User: What is the target here, and what are we starting from? I have two sequences.
Target, the SecDF P1 head subdomain domain-containing protein from Microbacterium: MSRRTLPTMFLLAAVAAGAAGCAMPWTPAGGKSGPLTADLTFAAVVEQTDQECPAGDATAFDTSWPGEDGAAQCTFVDPDEQFIVTSGEIELVVPEGEDGTAQNYVTISLDDADATVLAELTETLVDRPQPQNQLAIIIDGEVESMPAVMEPIVDSEMQISGGNDMSTVYDKLTG
Starting binder, a 75-residue minibinder: MSFKILKIKLDDFEVYVRYFDKKEVDFEKYLKYLEEYKKLGKRGDIIAQLDDGDQLHIIFDAKDKRIFIDVFPKR

The predicted pose of the binder on its target:
């Protein structure tokens, strides 16, 4: 009885731990990102009124939110102090917060050229009296937000937060 | 990314500082913007980019008497 049995070696010890080094991409739960596809405009606010926008006025914009008690409202912008974003990356961030006060927000990432224009625009707003210190964030021809700028935005990123439904804002931007 | 909350009481308002990935928060740093916001009559939001590159929003919720100070770190 001569059998050369080849020993079957189970090489289960070849678990490479080297990839554990790493800088794994961080992905927030429930978040998403995509390219800007909507028309996005940043503009200096001139005035807000409690009246319907006049027809045919290219400086007059409706808002995405209703006026007090359902009243009409209109936002007027400076046609010489605005710009249309040429490209961007949009992120819906869904943070894990403490005690149930967490809110979603949207990050808009601009290229360097657009970020420079935004910085120059916000630098002109800071010292103005309200409402002329407000920056209109216009998505597809409708004002989504009008924050008062207290310090210039000099980075390539801007956040939208607050009372608006941020999932809806993301969907408008990435459409 | 983690999200942390510092909650304080100011008059009849609850103030929530919501901050991301910061070990410690110096709340005194943000109080000047809250005072400027009060001068604006608590209408609409404010936005500011801070000296350290963080972005700050102040959001007023009059219905529930809450103020949110959102601090977004520079990436």
């Amino acid at each position: 009885m001569s059998r050369r049995t080849l020993p079957t070696m189970f090489l289960l010890a070849a678990v490479a731990a080297g990839a554990a080094g790493c800088a794994m991409p961080w992905t927030p739960a429930g978040g998403k990102s995509g390219p800007l596809t909507a028309d996005l405009t940043f503009a200096a606010v001139v005035e807000q009124t409690d009246q319907e926008c006049p027809a045919g006025d290219a400086t007059a914009f409706d808002t995405s939110w209703p006026g007090e008690d359902g009243a009409a409202q209109c936002t007027f912008v400076d046609p010489d102090e605005q710009f249309i974003v040429t490209s961007g990356e949009i992120e819906l961030v869904v943070p894990e917060g403490e005690d149930g006060t967490a809110q979603n927000y949207v990050t808009i990432s601009l290229d360097d050229a657009d970020a420079t224009v935004l910085a120059e625009l916000t630098e002109t707003l800071v010292d103005r009296p309200q409402p002329q210190n407000q920056l209109a964030i216009i998505i597809d021809g409708e004002v989504e937000s009008m924050p008062a700028v207290m310090e210039p935005i000099v980075d390539s990123e801007m956040q939208i937060s607050g009372g608006n439904d941020m999932s809806t804002v993301y969907d408008k931007l990435t459409g | 990314m983690s999200f942390k909350i510092l909650k304080i009481k100011l008059d009849d308002f609850e103030v929530y500082v919501r901050y991301f990935d910061k070990k410690e928060v110096d709340f005194e740093k943000y109080l000047k913007y809250l005072e400027e916001y009060k001068k604006l009559g608590k209408r609409g939001d404010i936005i500011a980019q801070l000296d350290d590159g963080d972005q700050l929003h102040i959001i007023f919720d009059a219905k529930d008497k809450r103020i949110f100070i959102d601090v977004f770190p520079k990436r």

Model: SecDF is a bacterial membrane protein that assists protein export, and this sequence may be one domain of it. The binder's site on the target has three parts: a stretch from V93 to Y105, a patch around Q130 to Q134, and a long run from M146 to G163. It mixes greasy residues (V149, M150, I153), acids (E96, E98, E151, D155, E157) and loops with exposed backbone. Structures and verdicts alike are computed: they say how good an interface looks to a prediction, and no experiment backs them.

User: Start with binder strand 3. Q49 packs against the target's I153, V154 and D155, and its side chain hydrogen-bonds to the backbone of V154 and D155. Should Q49->I be avoided?

Model: Yes, predicted binding drops, and by a lot. The parent stays as it is. I49 has no reliably predicted placement against the target. A likely reason is that isoleucine's side chain cannot hydrogen-bond, so the links to V154 and D155 go.

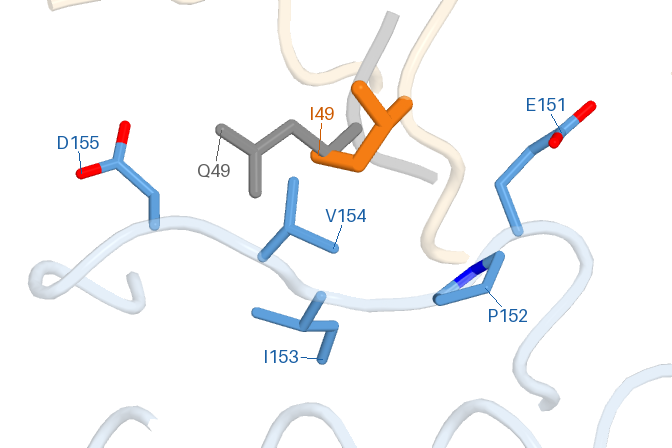
Close-up of Q49->I, with the old side chain gray, the new one orange and the target's I153, V154 and D155 among the residues in blue. These views use one predicted model apiece and draw its polar contacts as dashes; the discussion ignores those that don't recur across predictions.

User: Next, the binder's last residue. R75 forms salt bridges with the target's E91 and E157 and packs on E157. Would R75->N hurt how this binder sticks to the target?

Model: No, the prediction shows no real effect, and the parent is kept. N75 loses both salt bridges but still packs on E157 and hydrogen-bonds to it. Perhaps that polar contact is enough at this chain end.

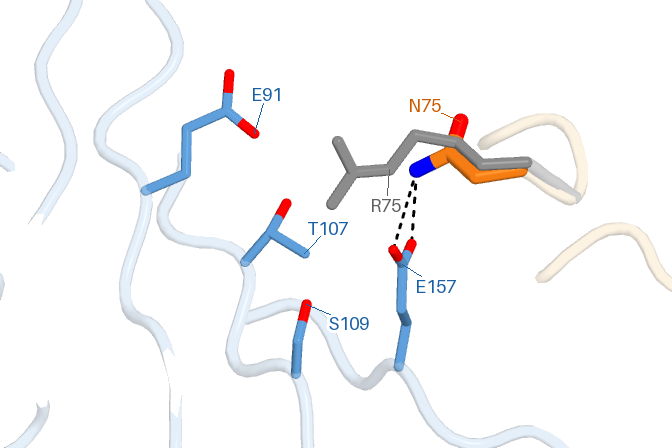
Close-up of R75->N beside the target's E91 and E157.

User: Back to strand 3, where I47 packs on the target's P147, V149, I153 and M158, while its backbone pairs with that of A148 and M150. With I47->W, does the binder become less sticky toward the target?

Model: No, it is predicted to be about equally sticky, so the parent stays. W47 keeps the backbone pairing and the packing on P147, I153 and M158, swapping V149 for I137. Elsewhere, the binder's Y16 and R18 lose contacts with T101. Both side chains are large and greasy, which may be why the exchange comes out even.

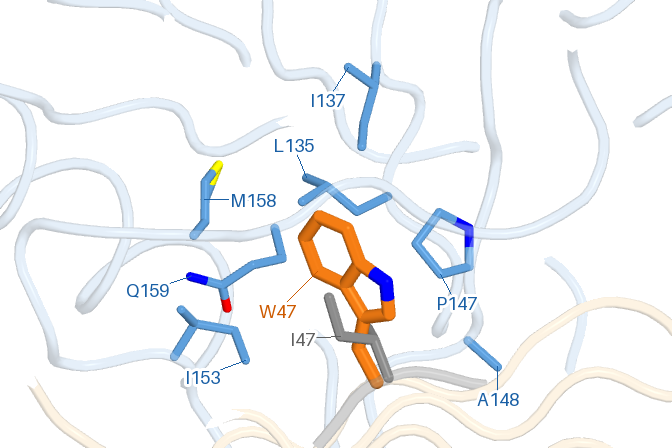
Close-up of I47->W near the target's I137, P147, I153 and M158.

User: Its neighbor A48 packs on the target's M150 and E151. I need a binder at least as good as the parent. Does A48->P clear that bar?

Model: No, it falls far short in the prediction, and the parent is unchanged. P48 has no dependable modelled position at the interface. Proline lacks the backbone N-H that strands use for pairing, so it probably disturbs this one.

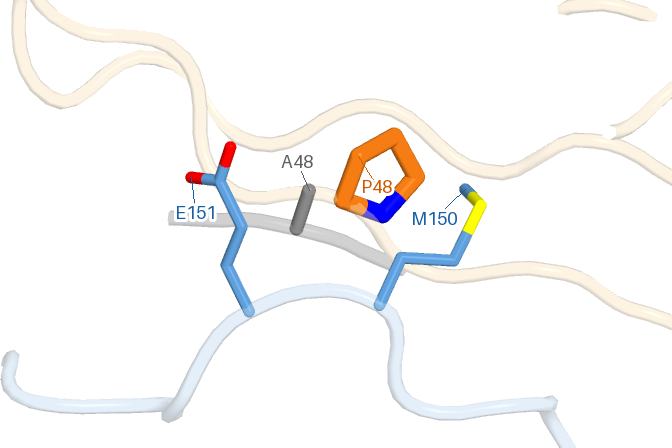
Close-up of A48->P by the target's M150 and E151.

User: Return to Q49, with its packing on I153, V154 and D155 and its two side-chain bonds to target backbone. Should Q49->Y be avoided?

Model: Yes, the expected binding is worse, and the parent stands. Y49 is not placed with confidence either. Tyrosine can hydrogen-bond, but its bulky ring probably can't stand in for the amide that reaches V154 and D155.

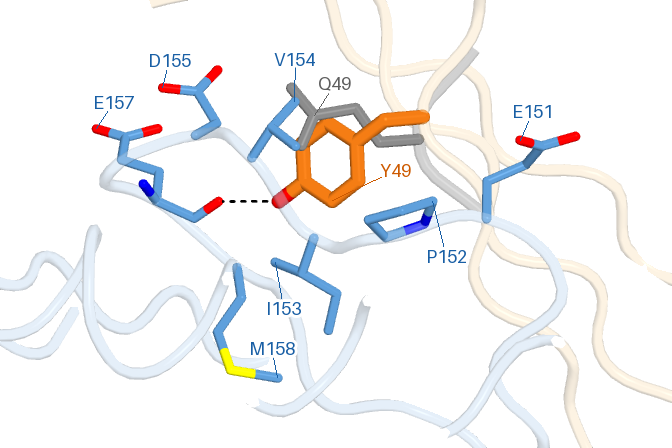
Close-up of Q49->Y around the target's I153, V154, D155 and E157.

User: At the other end of the site, loop residue F20 packs on the target's P95 and Y105. Would F20->N hurt how this binder sticks?

Model: Likely not: the model sees no real effect. The parent keeps F20. N20 makes no lasting contact with the target, so greasy packing is lost without a visible penalty, and the contacts don't explain why.

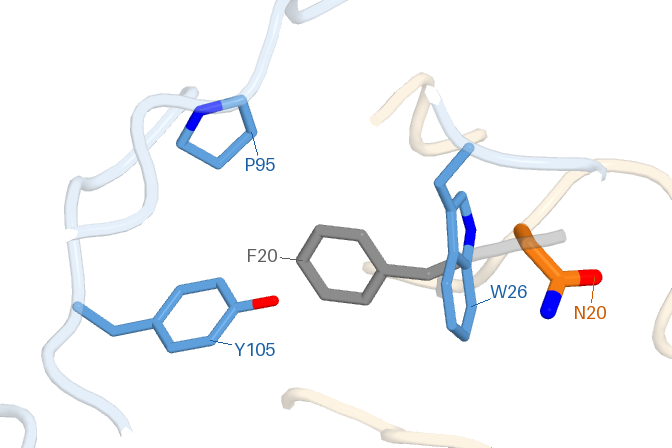
Close-up of F20->N near the target's P95 and Y105.

User: Consider A48 again, sitting against M150 and E151. Does A48->V make the binder less sticky toward the target?

Model: Yes, less sticky by prediction, so the parent holds. V48 still packs on M150 and E151, but neighbors lose touch: F3 with A102, Y33's packing with E151, and I47 with V149. Valine is bulkier than alanine, and there may be little room for it here.

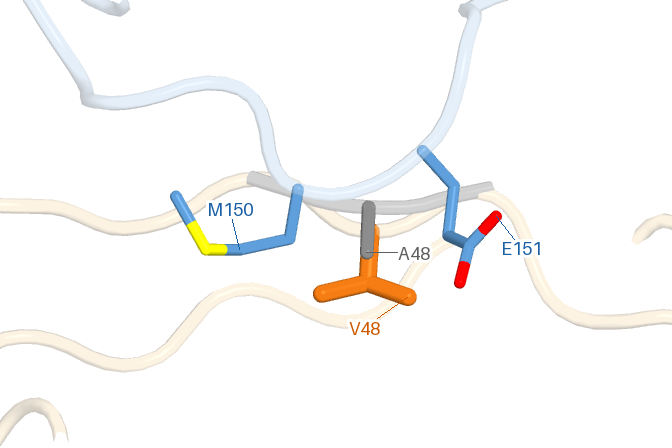
Close-up of A48->V by the target's M150 and E151.

User: I69, on binder strand 5, has no steady contact with the target. Does I69->A at least match the parent?

Model: Yes, it is predicted to match it, but not to beat it, so the parent remains. A69 doesn't touch the target either. Around it, K29 gains a salt bridge with E151, Y30 packs on M150 and Q55 on Q159, while F20 loses Y105 and Y33 loses E151. Those shifts seem to balance out.

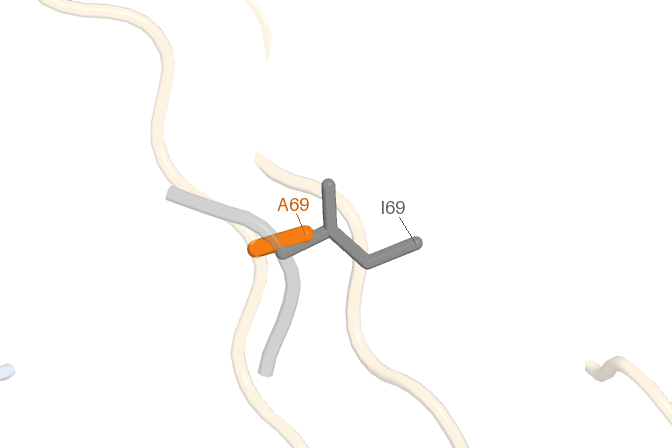
Close-up of I69->A, with no target residue near enough to be drawn.

User: F3, in the binder's first loop, packs on the target's P95, E96, G97 and A102. Should F3->Y be avoided?

Model: Not necessarily; the prediction calls it neutral, and the parent keeps F3. Y3 holds all four packing contacts, and its backbone pairs with that of E96, while I59 loses S161. The aromatic ring is retained, which probably explains the small change.

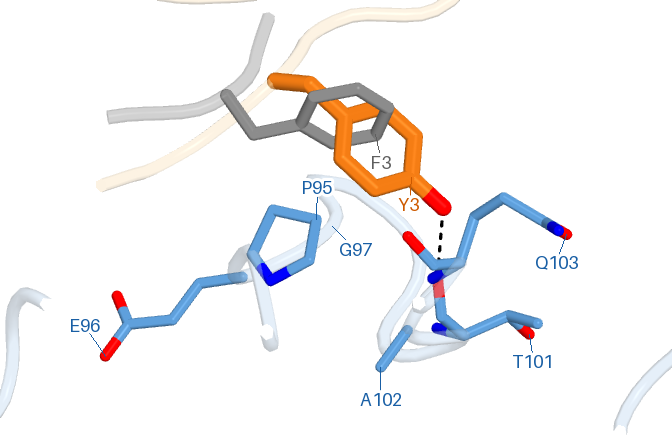
Close-up of F3->Y among the target's P95, E96, G97, T101 and A102.

User: On the binder's helix, K32 only grazes the target's E151. Would K32->H hurt binding?

Model: Probably not; no real effect is predicted, and the parent stays. H32 has no steady contact with the target, while M1's backbone pairs with that of E96. K32 had little hold on E151, so there was probably little to lose.

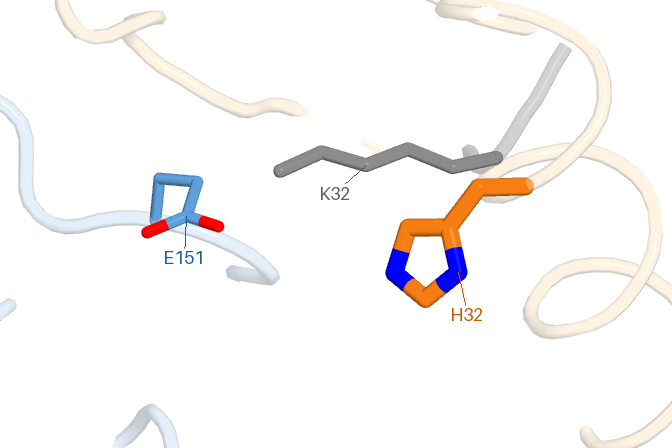
Close-up of K32->H near the target's E151.

User: I59, on strand 4, packs on the target's S161 and G162. Does I59->Y leave the binder less sticky?

Model: No, it is predicted to be stickier, and Y59 joins the parent. Y59 packs on the same two residues. Elsewhere, R18 trades its bond to Q103's side chain for one to Q103's backbone, R66 bonds to the backbone of G100, and F68 packs on Q103. Tyrosine's broad ring may suit this small, polar surface, though the gains elsewhere could matter as much.

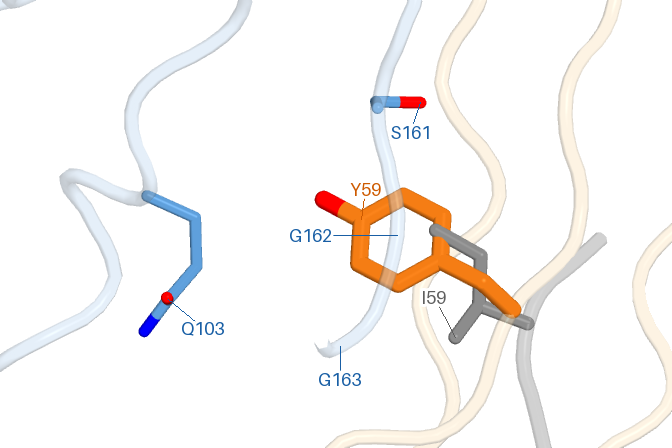
Close-up of I59->Y by the target's S161 and G162, with Q103 also drawn.

User: With Y59 in place, F3 packs on P95, E96 and G97. Does F3->Y, tried on this parent, clear the bar?

Model: Yes, and it is predicted to surpass it, so Y3 is carried forward with Y59. Y3 now packs on T101 and A102 as well, and its side chain hydrogen-bonds to T101 and to the backbone of T101 and A102. K7 also gains a salt bridge with E98. The tyrosine hydroxyl probably helps by making bonds phenylalanine cannot. The same replacement was neutral earlier, when those side-chain bonds were absent; why they appear only now is unclear.

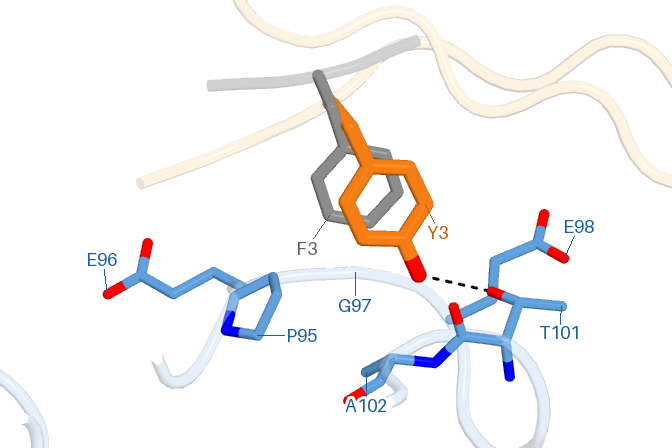
Close-up of F3->Y among the target's P95, E96, G97, T101 and A102.

User: The parent has changed, but Q49 still packs on I153, V154 and D155 and bonds to the backbone of V154 and D155. Should Q49->Y be avoided here too?

Model: Yes, predicted binding falls sharply, and Q49 stays in the parent. This time Y49 is placed: it packs on I153 and D155 and bonds to the backbone of E157. The bonds to V154 and D155 are still gone, as are the salt bridges from K7 to E98 and K32 to E151. One new bond apparently doesn't make up for the lost pair.

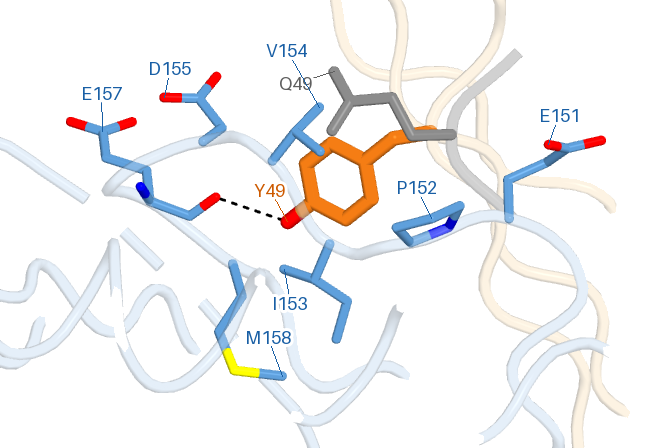
Close-up of Q49->Y around the target's I153, V154, D155 and E157, on the newer parent.

User: G44, in the loop before strand 3, has no steady contact with the target. Would G44->Q hurt?

Model: No, it should help, according to the prediction, and Q44 enters the parent. Q44 packs on the target's Q134, hydrogen-bonds to it, and bonds to the backbone of M146; K32's salt bridge with E151 is lost. A polar side chain probably suits this spot because it meets polar partners where glycine offers no side chain at all.

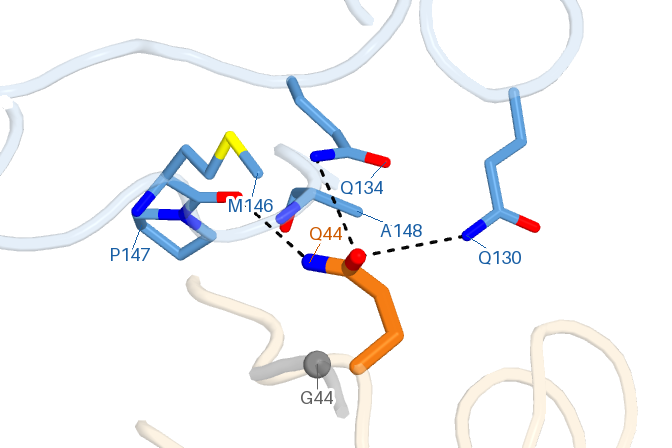
Close-up of G44->Q near the target's Q134 and M146.

User: Q44 now has those contacts with Q134 and M146. Does Q44->L make the binder less sticky?

Model: Yes, it is modelled as less sticky, so the parent keeps Q44. L44 packs on Q130, Q134 and A148 but makes no hydrogen bonds. Contacts also shift around Y3, K4, I5 and R18, some gained and some lost. The likely cost is greasy packing in place of polar bonds.

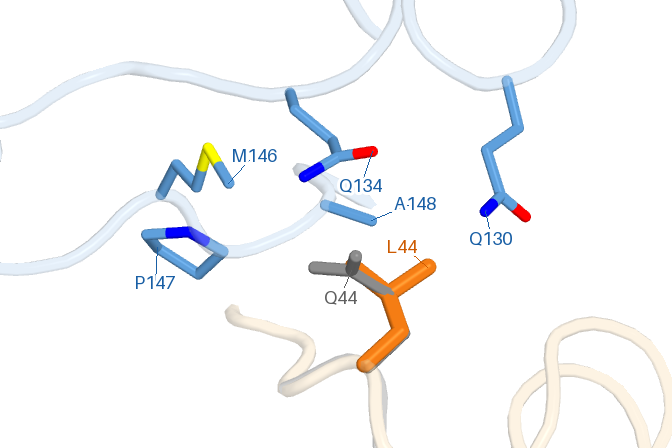
Close-up of Q44->L near the target's Q130, Q134, M146 and A148.

User: At the binder's first residue, M1's backbone pairs with that of the target's E96. Is M1->I at least as good as the parent?

Model: Yes, it matches it in the prediction without surpassing it, so M1 stays. I1 keeps the backbone pairing and adds packing on V93 and P95, and K32 regains its salt bridge with E151. The pairing doesn't depend on the side chain, which may be why little changes.

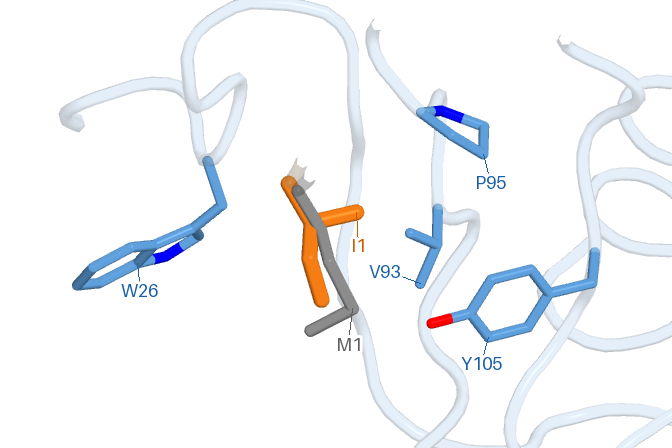
Close-up of M1->I by the target's V93 and P95.

User: So which design comes out on top?

Model: The parent carrying F3->Y/G44->Q/I59->Y, which is predicted to be far better than the start.
Final binder: MSYKILKIKLDDFEVYVRYFDKKEVDFEKYLKYLEEYKKLGKRQDIIAQLDDGDQLHIYFDAKDKRIFIDVFPKR

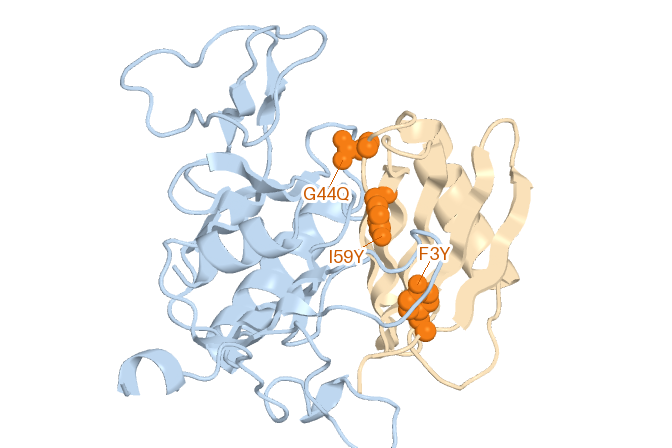
The whole final complex, with the target pale blue, the binder pale orange and the side chains that differ from the start shown as orange spheres.

User: What does this target want from a binder?

Model: The predictions favor a strand 3 that stays close to the starting one. Position 49 needs glutamine, whose side chain bonds to the backbone of V154 and D155; isoleucine and tyrosine both lose those bonds and both fare worse. Position 48 wants something small beside M150 and E151: valine is worse and proline much worse. Position 47 wants a large greasy side chain over P147 and I153, and isoleucine and tryptophan do about equally well.

Around that core, polar and aromatic groups are favored. Position 44 suits glutamine, which reaches Q134 and M146, better than glycine or leucine. Position 59 favors tyrosine over isoleucine against S161 and G162. Position 3 wants an aromatic ring by P95 to G97, and tyrosine pays off when its side chain also bonds to T101 and A102, as seen only with Y59 present.

Positions 1, 20, 32, 69 and 75 tolerate the single replacements tried, at least in the starting design or, for position 1, the final one. They look like poor places to seek large gains, though one replacement each is thin evidence. Above all, avoid giving up side-chain bonds to the target's exposed backbone for greasy bulk.